Engineer: The surface this minibinder covers is a patch of loops, strands and helical residues, with exposed prolines and lysines, on a Single Cache domain-containing protein from Burkholderiales.

The target sequence is MNIVTRSMIGFALAAACVVSSWAATKDEAIAQVNTAIAHIKKVGVEQAVKDINGNPEWKVKSMNVIVNDFKGVVLASSLNEKLVGKNTLEAKDPSGKAYVKEFMATATKGEGWVDYQFVNPETKKLEMRSMFVKKGVGFDGYVGVAITKQ

The 67-residue starting binder is MSEEEIFEAMKEYIREEFGVEDDEQLENIVNALFDQHFSEPEIEELAEEAESPEEFAELVFEAIESQ

The two are predicted to dock like this:
């Protein structure tokens, strides 16, 4: 009895897809900012901030969706709701950069990216982050989405 | 305990845990940690719970790690 055994080697590439599925790209951050602005226009800023702060639908990947007024007060933060109401106008990052003032200045010009340092206490490291900010419509403030800069 | 003692304990913790030696950089990191991760009522609550400046620093990092 002679049996020729063939080894079939199939590669499952699902692991490579899984590794990238939770990281946000710059294009995804821009799209999420525009989605938030469209939501604000549809339901008004008061309802939109409640939705962003409480509804899991706004917890997309690692993107923190923020809504701030032009006085530096946090109106919404999808990943850190406990910061709502905090005045961050004078906040500086570890390099001494007044990054919230840069968010506001950039949003006043319409839209753009602002790089800043984030303190990550879990990894014990300073992370470079990038915030896409865009001037709001129908309220005196702006929307931003932060991603880890690679 | 005083705000100064608390701030110095936080700097010492950051120096040890983040490996940062520069005093100005330590001050900036401590301030940024509070600005980026804590509400003011939360900081006040941790300060009331702590029995020493060193315990305050430990409670801050425990609060973050339990999130």
């Amino acid at each position: 009895m002679n049996i020729v055994t063939r080894s079939m080697i199939g590669f499952a590439l699902a692991a490579a897809c899984v590794v990238s599925s939770w990281a946000a790209t710059k294009d995804e951050a821009i799209a999420q900012v525009n989605t938030a602005i469209a939501h604000i226009k549809k339901v008004g800023v008061e309802q939109a901030v409640k939705d962003i702060n409480g509804n899991p639908e706004w917890k997309v990947k690692s993107m923190n969706v923020i809504v701030n007024d032009f006085k530096g007060v946090v109106l919404a933060s999808s990943l850190n709701e406990k910061l709502v109401g905090k005045n961050t106008l004078e906040a500086k990052d570890p390099s001494g950069k007044a990054y919230v003032k840069e968010f506001m200045a950039t949003a006043t010009k319409g839209e753009g990216w602002v790089d800043y340092q984030f303190v990550n206490p879990e990894t014990k490291k300073l992370e470079m982050r990038s915030m896409f900010v865009k001037k709001g419509v129908g309220f005196d403030g702006y929307v931003g989405v932060a991603i880890t800069k690679q | 305990m005083s705000e100064e003692e608390i701030f110095e304990a936080m700097k010492e913790y950051i120096r040890e845990e983040f490996g940062v030696e520069d005093d100005e950089q330590l001050e900036n990191i401590v301030n940024a940690l509070f600005d980026q991760h804590f509400s003011e009522p939360e900081i006040e609550e941790l300060a009331e719970e702590a029995e020493s400046p060193e315990e305050f620093a430990e409670l801050v990092f425990e609060a973050i790690e339990s999130q």

How do they meet?

Analyst: Binder helix 2 runs across target Pro94, Val119, Phe118 and Lys86, while helices 1, 3 and 4 reach Lys124, Lys82 and Pro121, respectively. All structures and effects on binding here are computed, not measured. Each variant builds on the parent, the best design so far. Mutated residues are the binder's, and the partners they touch are the target's.

Engineer: What does Ala32Val/Phe61Trp do?

Analyst: Ala32 rests against Asp93 and Pro94, and Phe61 against Pro121. The predicted effect is strongly negative. No reliable binding arrangement emerges; either larger side chain might crowd the interface.

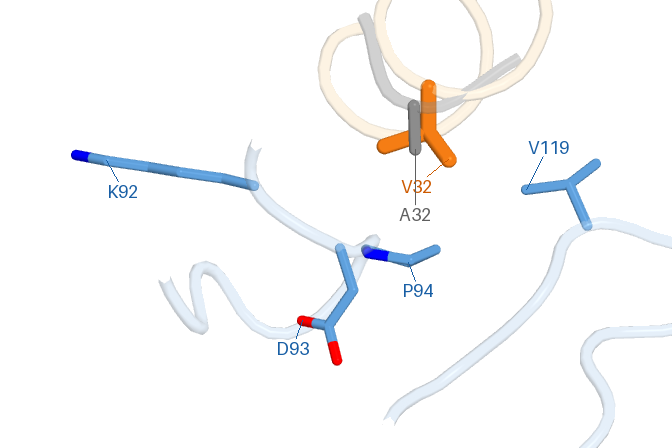
Ala32Val near target Asp93 and Pro94, with the old side chain gray, the new one orange and target residues blue. Each close-up shows one of several predicted models, with close polar atoms joined by dashes; the discussion ignores those that don't recur across predictions.

Engineer: And Asp35Ser/Gln36Val/Phe38Thr?

Analyst: The backbones of Asp35 and Phe38 hydrogen-bond to Lys86, while Gln36 touches Phe118 and bonds to the backbone of Gln117 and Val119. Predicted affinity falls sharply. The binder shifts: Ser35 bonds to the Lys92 backbone, Val36 only grazes the target, and Thr38 disengages. Valine's side chain cannot hydrogen-bond, which probably contributes.

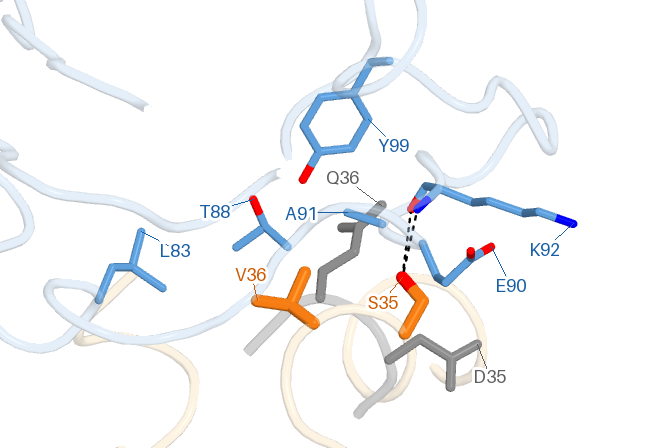
Gln36Val and Asp35Ser near target Ala91 and Lys92, with the old binder overlaid on the new pose.

Engineer: What about Ala32Ile/Leu33Phe?

Analyst: Ala32 meets Asp93 and Pro94, and its neighbor Leu33 covers Val119 and Pro121. This is a large predicted loss. The binder's placement becomes uncertain, perhaps because helix 2 cannot accommodate the bulk.

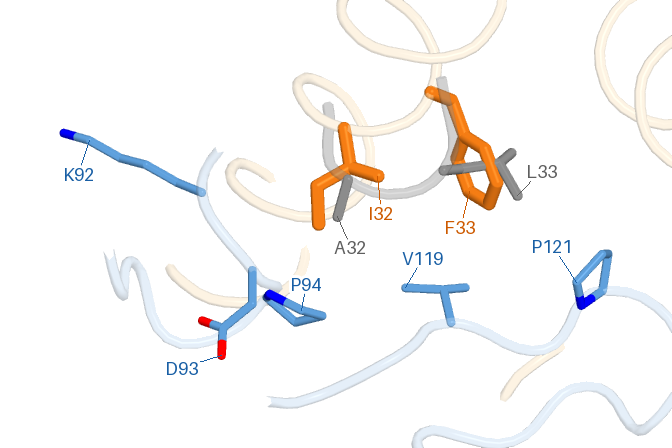
Ala32Ile/Leu33Phe near target Pro94, Val119 and Pro121.

Engineer: How does Phe18His/His37Trp/Ile64Tyr fare?

Analyst: Phe18, in helix 1, lies against Val119, Lys124 and Lys125. His37 touches Phe118 and Pro121 and bonds to the Val119 backbone; Ile64, in helix 4, also touches Pro121. The variant is predicted to destabilize the complex severely. It has no dependable pose, and crowding around Pro121 is one possible cause.

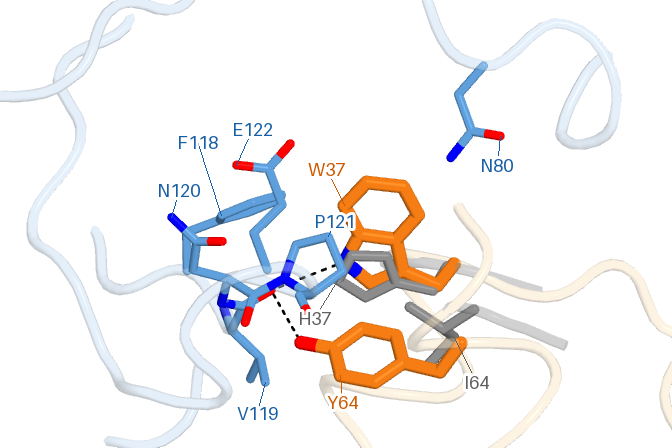
His37Trp and Ile64Tyr near target Phe118 and Pro121.

Engineer: What happens with Gln25His/Ile29Thr?

Analyst: In helix 2, Gln25 brushes Leu126, and Ile29 contacts Pro94, Val119 and Leu126. Predicted affinity rises, making this the parent. His25 reaches Pro94, Thr29 keeps Pro94 and Val119, and binder Phe18 gains Asn120. Better coverage of the proline or a closer fit at 29 could be responsible.

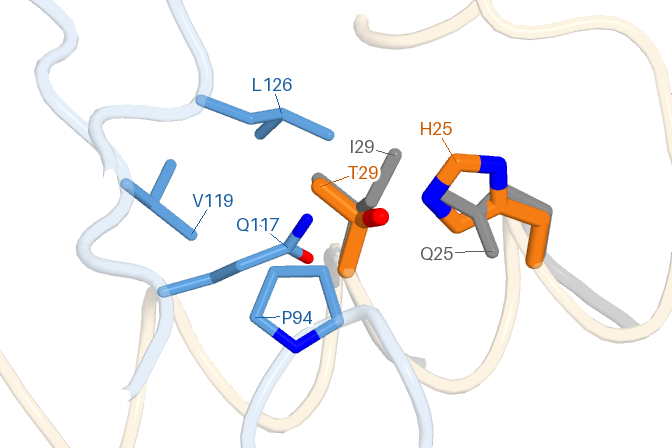
Gln25His/Ile29Thr near target Pro94, Val119 and Leu126.

Engineer: And Ala32Lys/Leu33Tyr/Glu42Leu?

Analyst: Ala32 and Leu33 sit on Pro94 and Val119, while Glu42, in helix 3, forms a salt bridge with Lys82. The predicted loss is large, with no convincing placement. Leucine cannot keep that charge pair, and the other mutations may overfill the interface.

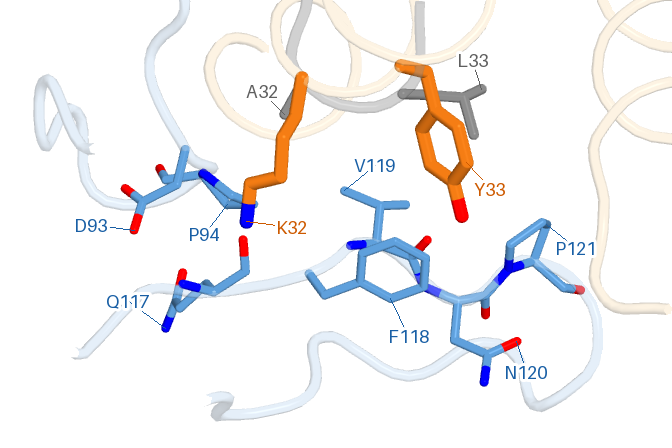
Ala32Lys and Leu33Tyr overlaid on the parent's pose, near target Pro94 and Val119.

Engineer: What about Asn28Arg/Glu65Ala?

Analyst: Asn28, in helix 2, touches Pro94 and bonds to its backbone; Glu65, in helix 4, has no lasting contact. Predicted affinity is about unchanged, so the parent stays. Arg28 reproduces asparagine's contacts, which may be why, although binder Gln36 loses a backbone bond to Asn80.

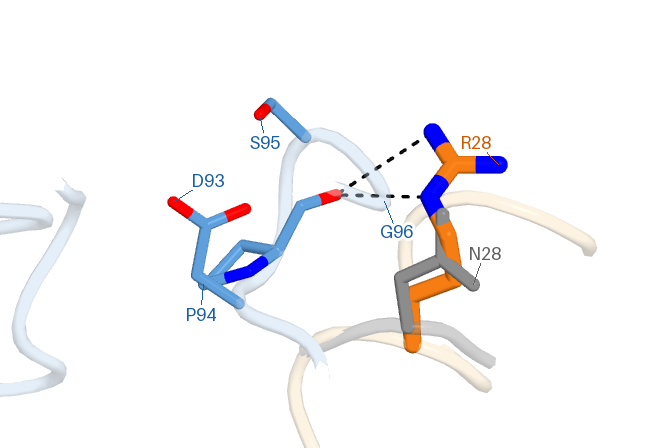
Asn28Arg near target Pro94 and Ser95.

Engineer: What does Leu33Lys/Phe34Trp/His37Met do?

Analyst: Leu33 covers Val119, the Phe34 backbone bonds to Lys86, and His37 engages Phe118, Val119 and Pro121. The predicted effect is strongly negative, leaving the pose unresolved. Charge against a nonpolar patch and the removal of histidine's polar ring are both plausible costs.

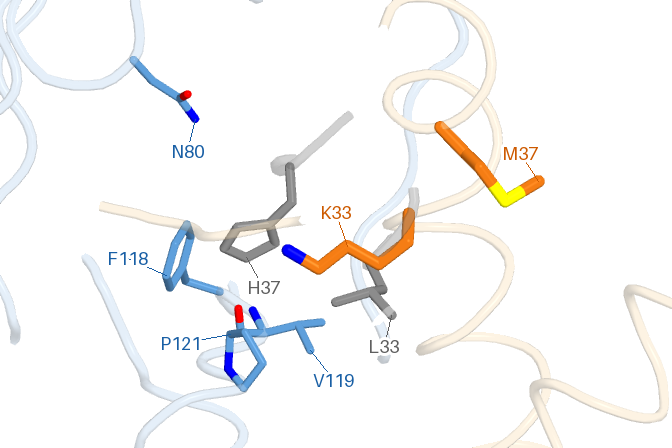
His37Met and Leu33Lys overlaid on the parent's pose, near target Phe118, Val119 and Pro121.

Engineer: And Glu24Lys/Asn28Arg/Ile64Ala?

Analyst: Glu24, in helix 2, has no regular partner, Asn28 holds Pro94, and Ile64 meets Pro121. This gives a predicted gain and becomes the parent. Lys24 stays free, Arg28 adds Ser95, and Ala64 keeps Pro121. Binder Glu65 now reaches Pro121 and Gln67 bonds to Asn80, though Gln36 loses its Asn80 bond. Since Arg28 made little difference earlier, the smaller residue at 64 may be letting helix 4 settle closer.

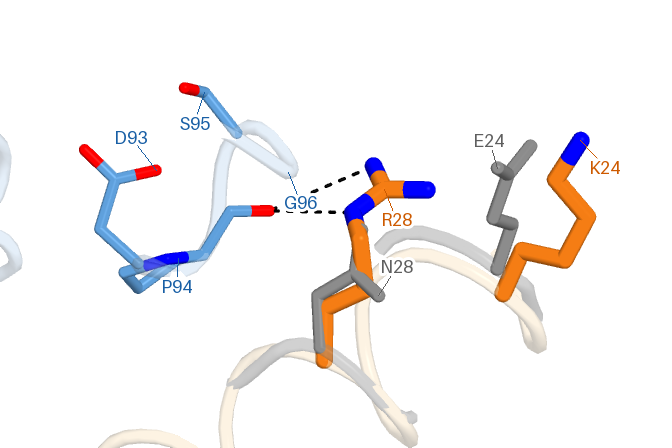
Asn28Arg and Glu24Lys, with target Pro94 and Ser95.

Engineer: How about Glu17Gln/Thr29Leu?

Analyst: Glu17, in helix 1, leans on Lys124, and Thr29 on Pro94 and Val119. Predicted affinity falls. Gln17 keeps its contact, but Leu29 trades Val119 for Leu126, and binder Phe18 loses Asn120 and Leu126. Leucine may be displacing that ring.

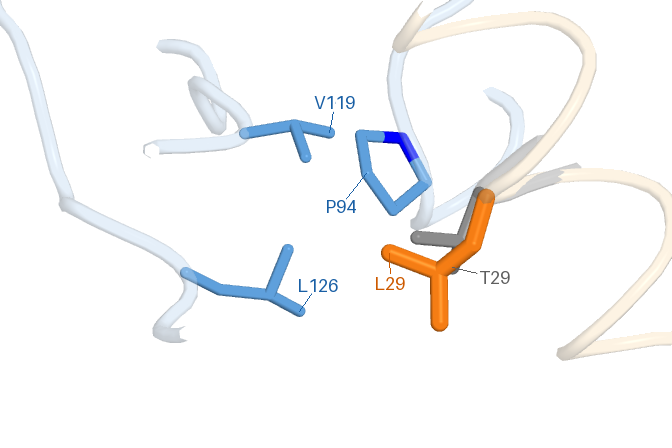
Thr29Leu near target Pro94, Val119 and Leu126.

Engineer: What happens with Ala32Leu/Glu42Tyr?

Analyst: Ala32 adjoins Asp93 and Pro94, and Glu42 pairs with Lys82. A large predicted loss follows, without a trustworthy pose. Every enlargement of Ala32 has gone this way, suggesting a tight space, though each comes with other mutations.

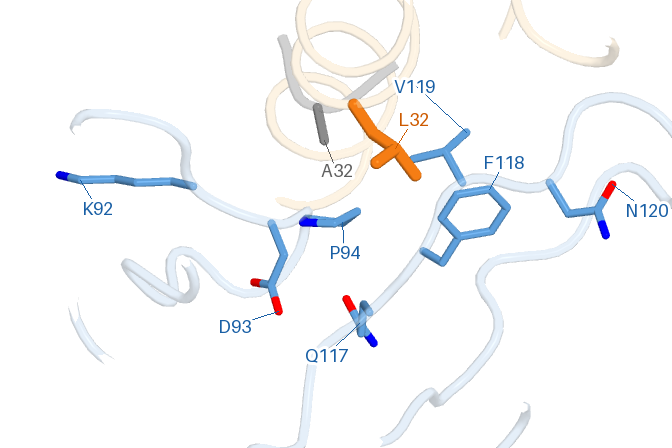
Ala32Leu overlaid on the parent's pose, near target Asp93 and Pro94.

Engineer: And Glu16Gln/His25Leu/Thr29Ile?

Analyst: Glu16, in helix 1, makes no persistent contact; His25 and Thr29 share Pro94, and Thr29 also meets Val119. Predicted affinity drops steeply, and no clear pose remains. The starting binder accommodates Ile29, so suspicion falls on the other mutations or the combination.

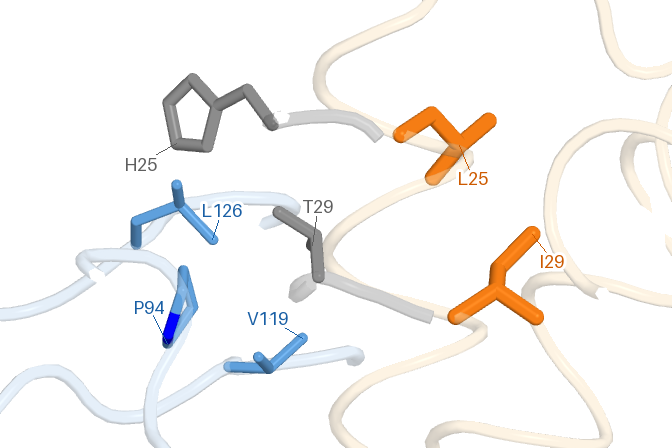
Thr29Ile and His25Leu overlaid on the parent's pose, near target Pro94 and Val119.

Engineer: What about Ile6Leu/Ala63Glu/Glu65Ala?

Analyst: Ile6, in helix 1, and Ala63, in helix 4, lack steady partners. Glu65 now touches Pro121 and Glu122 and pairs with Lys124. The variant is predicted to stabilize the complex and becomes the parent. Leu6 stays off the interface, Glu63 forms a salt bridge with Lys82, Ala65 keeps the packing, and binder Glu17 takes over Lys124. Moving a negative charge from beside Glu122 toward Lys82 plausibly helps.

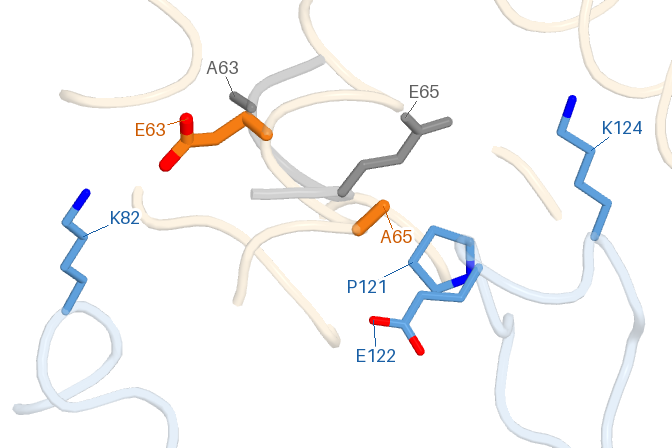
Glu65Ala and Ala63Glu near target Lys82, Glu122 and Lys124.

Engineer: How does Thr29Ile/His37Tyr fare?

Analyst: Thr29 contacts Pro94 and Val119; His37 touches Phe118 and Pro121 and bonds with Val119 and Asn80. The predicted effect is negative. Tyr37 keeps all but the Asn80 bond and Ile29 adds Leu126, while binder Phe18 loses Asn120 and His25 loses Pro94. The added bulk may push those neighbors away.

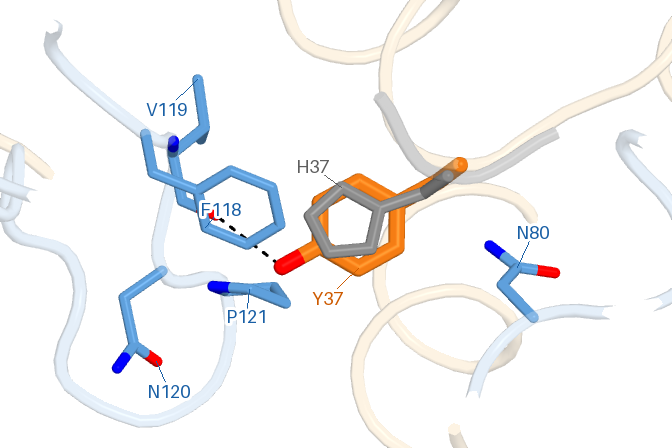
His37Tyr near target Asn80, Phe118 and Pro121.

Engineer: And Glu17Asp/Arg28Glu/Phe38His?

Analyst: Glu17 pairs with Lys124, Arg28 holds Pro94 and Ser95, and the loop residue Phe38 bonds to Lys86 through its backbone. The predicted loss is large. With the pose uncertain, repulsion between binder Glu28 and target Asp93 is only a guess.

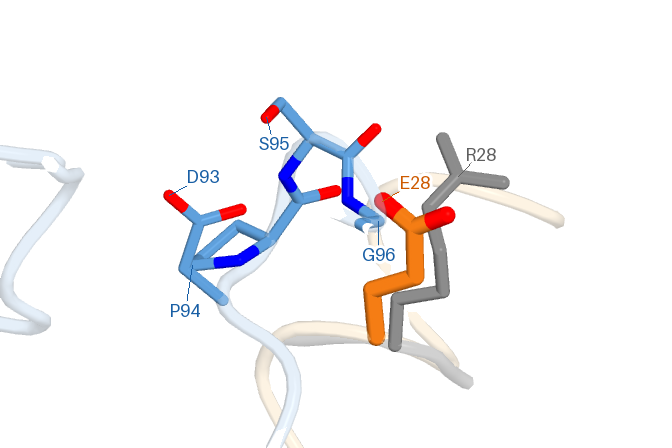
Arg28Glu overlaid on the parent's pose, near target Asp93, Pro94 and Ser95.

Engineer: What does Phe34Ala/Glu42Asp/Phe61Leu do?

Analyst: The Phe34 backbone bonds to Lys86, Glu42 pairs with Lys82, and Phe61 covers Pro121. Predicted affinity falls. Ala34 keeps its bond and binder Asp35 gains a salt bridge to Lys86, but Asp42 and Leu61 scarcely reach their partners, probably because they are shorter.

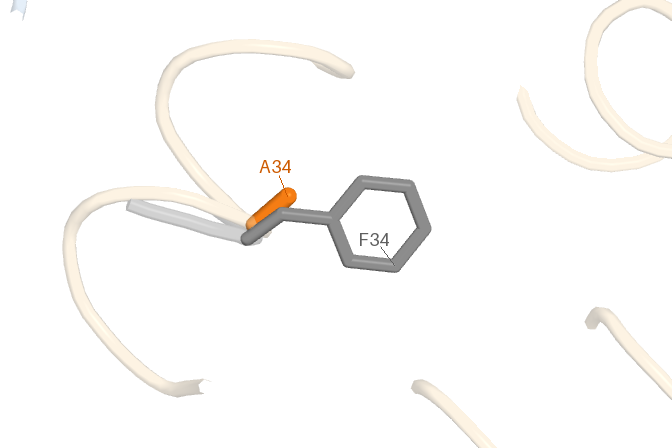
Phe34Ala, with no target residue close enough to draw.

Engineer: What about Arg28Lys/Glu63Asp/Ala64Leu?

Analyst: Arg28 engages Pro94 and Ser95, Glu63 pairs with Lys82, and Ala64 meets Pro121. This is predicted to destabilize the complex greatly. The binder shifts: Lys28 disengages and Leu64 moves to Phe118, though Asp63 retains Lys82. Binder Thr29 loses Val119, and Phe61 loses Pro121. Either the missing arginine hydrogen bond or bulk at 64 could drive the shift.

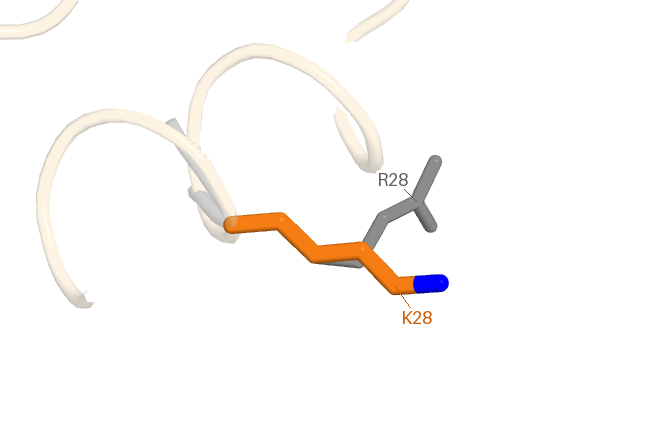
Arg28Lys, with the old binder overlaid on the new pose and no target residue close enough to draw.

Engineer: Which design comes out best?

Analyst: The one carrying Ile6Leu/Glu24Lys/Gln25His/Asn28Arg/Ile29Thr/Ala63Glu/Ile64Ala/Glu65Ala, with a confidently modelled interface and a large predicted gain over the start.

Its sequence is MSEEELFEAMKEYIREEFGVEDDKHLERTVNALFDQHFSEPEIEELAEEAESPEEFAELVFEEAASQ

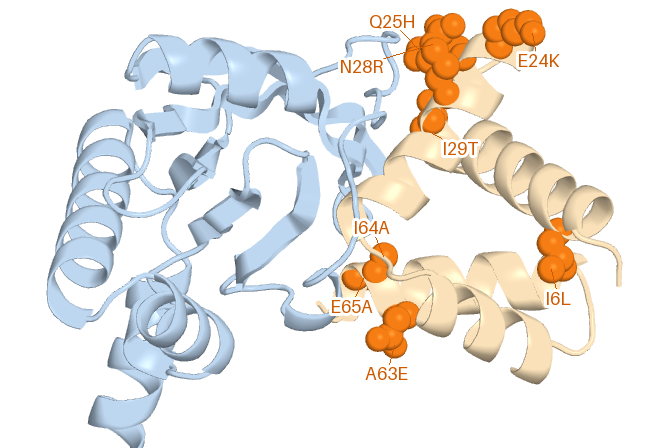
The final complex, with the target pale blue, the binder pale orange and mutated side chains as orange spheres.

Engineer: So what does this target want from a binder?

Analyst: Mutations come in groups here, so individual preferences are inferences. The predictions favor a close-fitting helix 2, with His25, Arg28, a compact Thr29 and a tiny Ala32 around target Pro94. Nonpolar binder Phe18 and Leu33 cover Val119, polar Gln36 and His37 bond to the target strand's backbone, and the backbone at 34, 35 and 38 holds Lys86. Around target Pro121, they favor aromatic Phe61 and alanines at 64 and 65. Binder glutamates pair with target lysines: 17 with Lys124, and 42 and 63 with Lys82.

They disfavor variants that enlarge binder positions 29, 32, 33 or 64, replace Gln36 or His37, trade Arg28 for lysine or glutamate, or shorten or remove the acid at 42.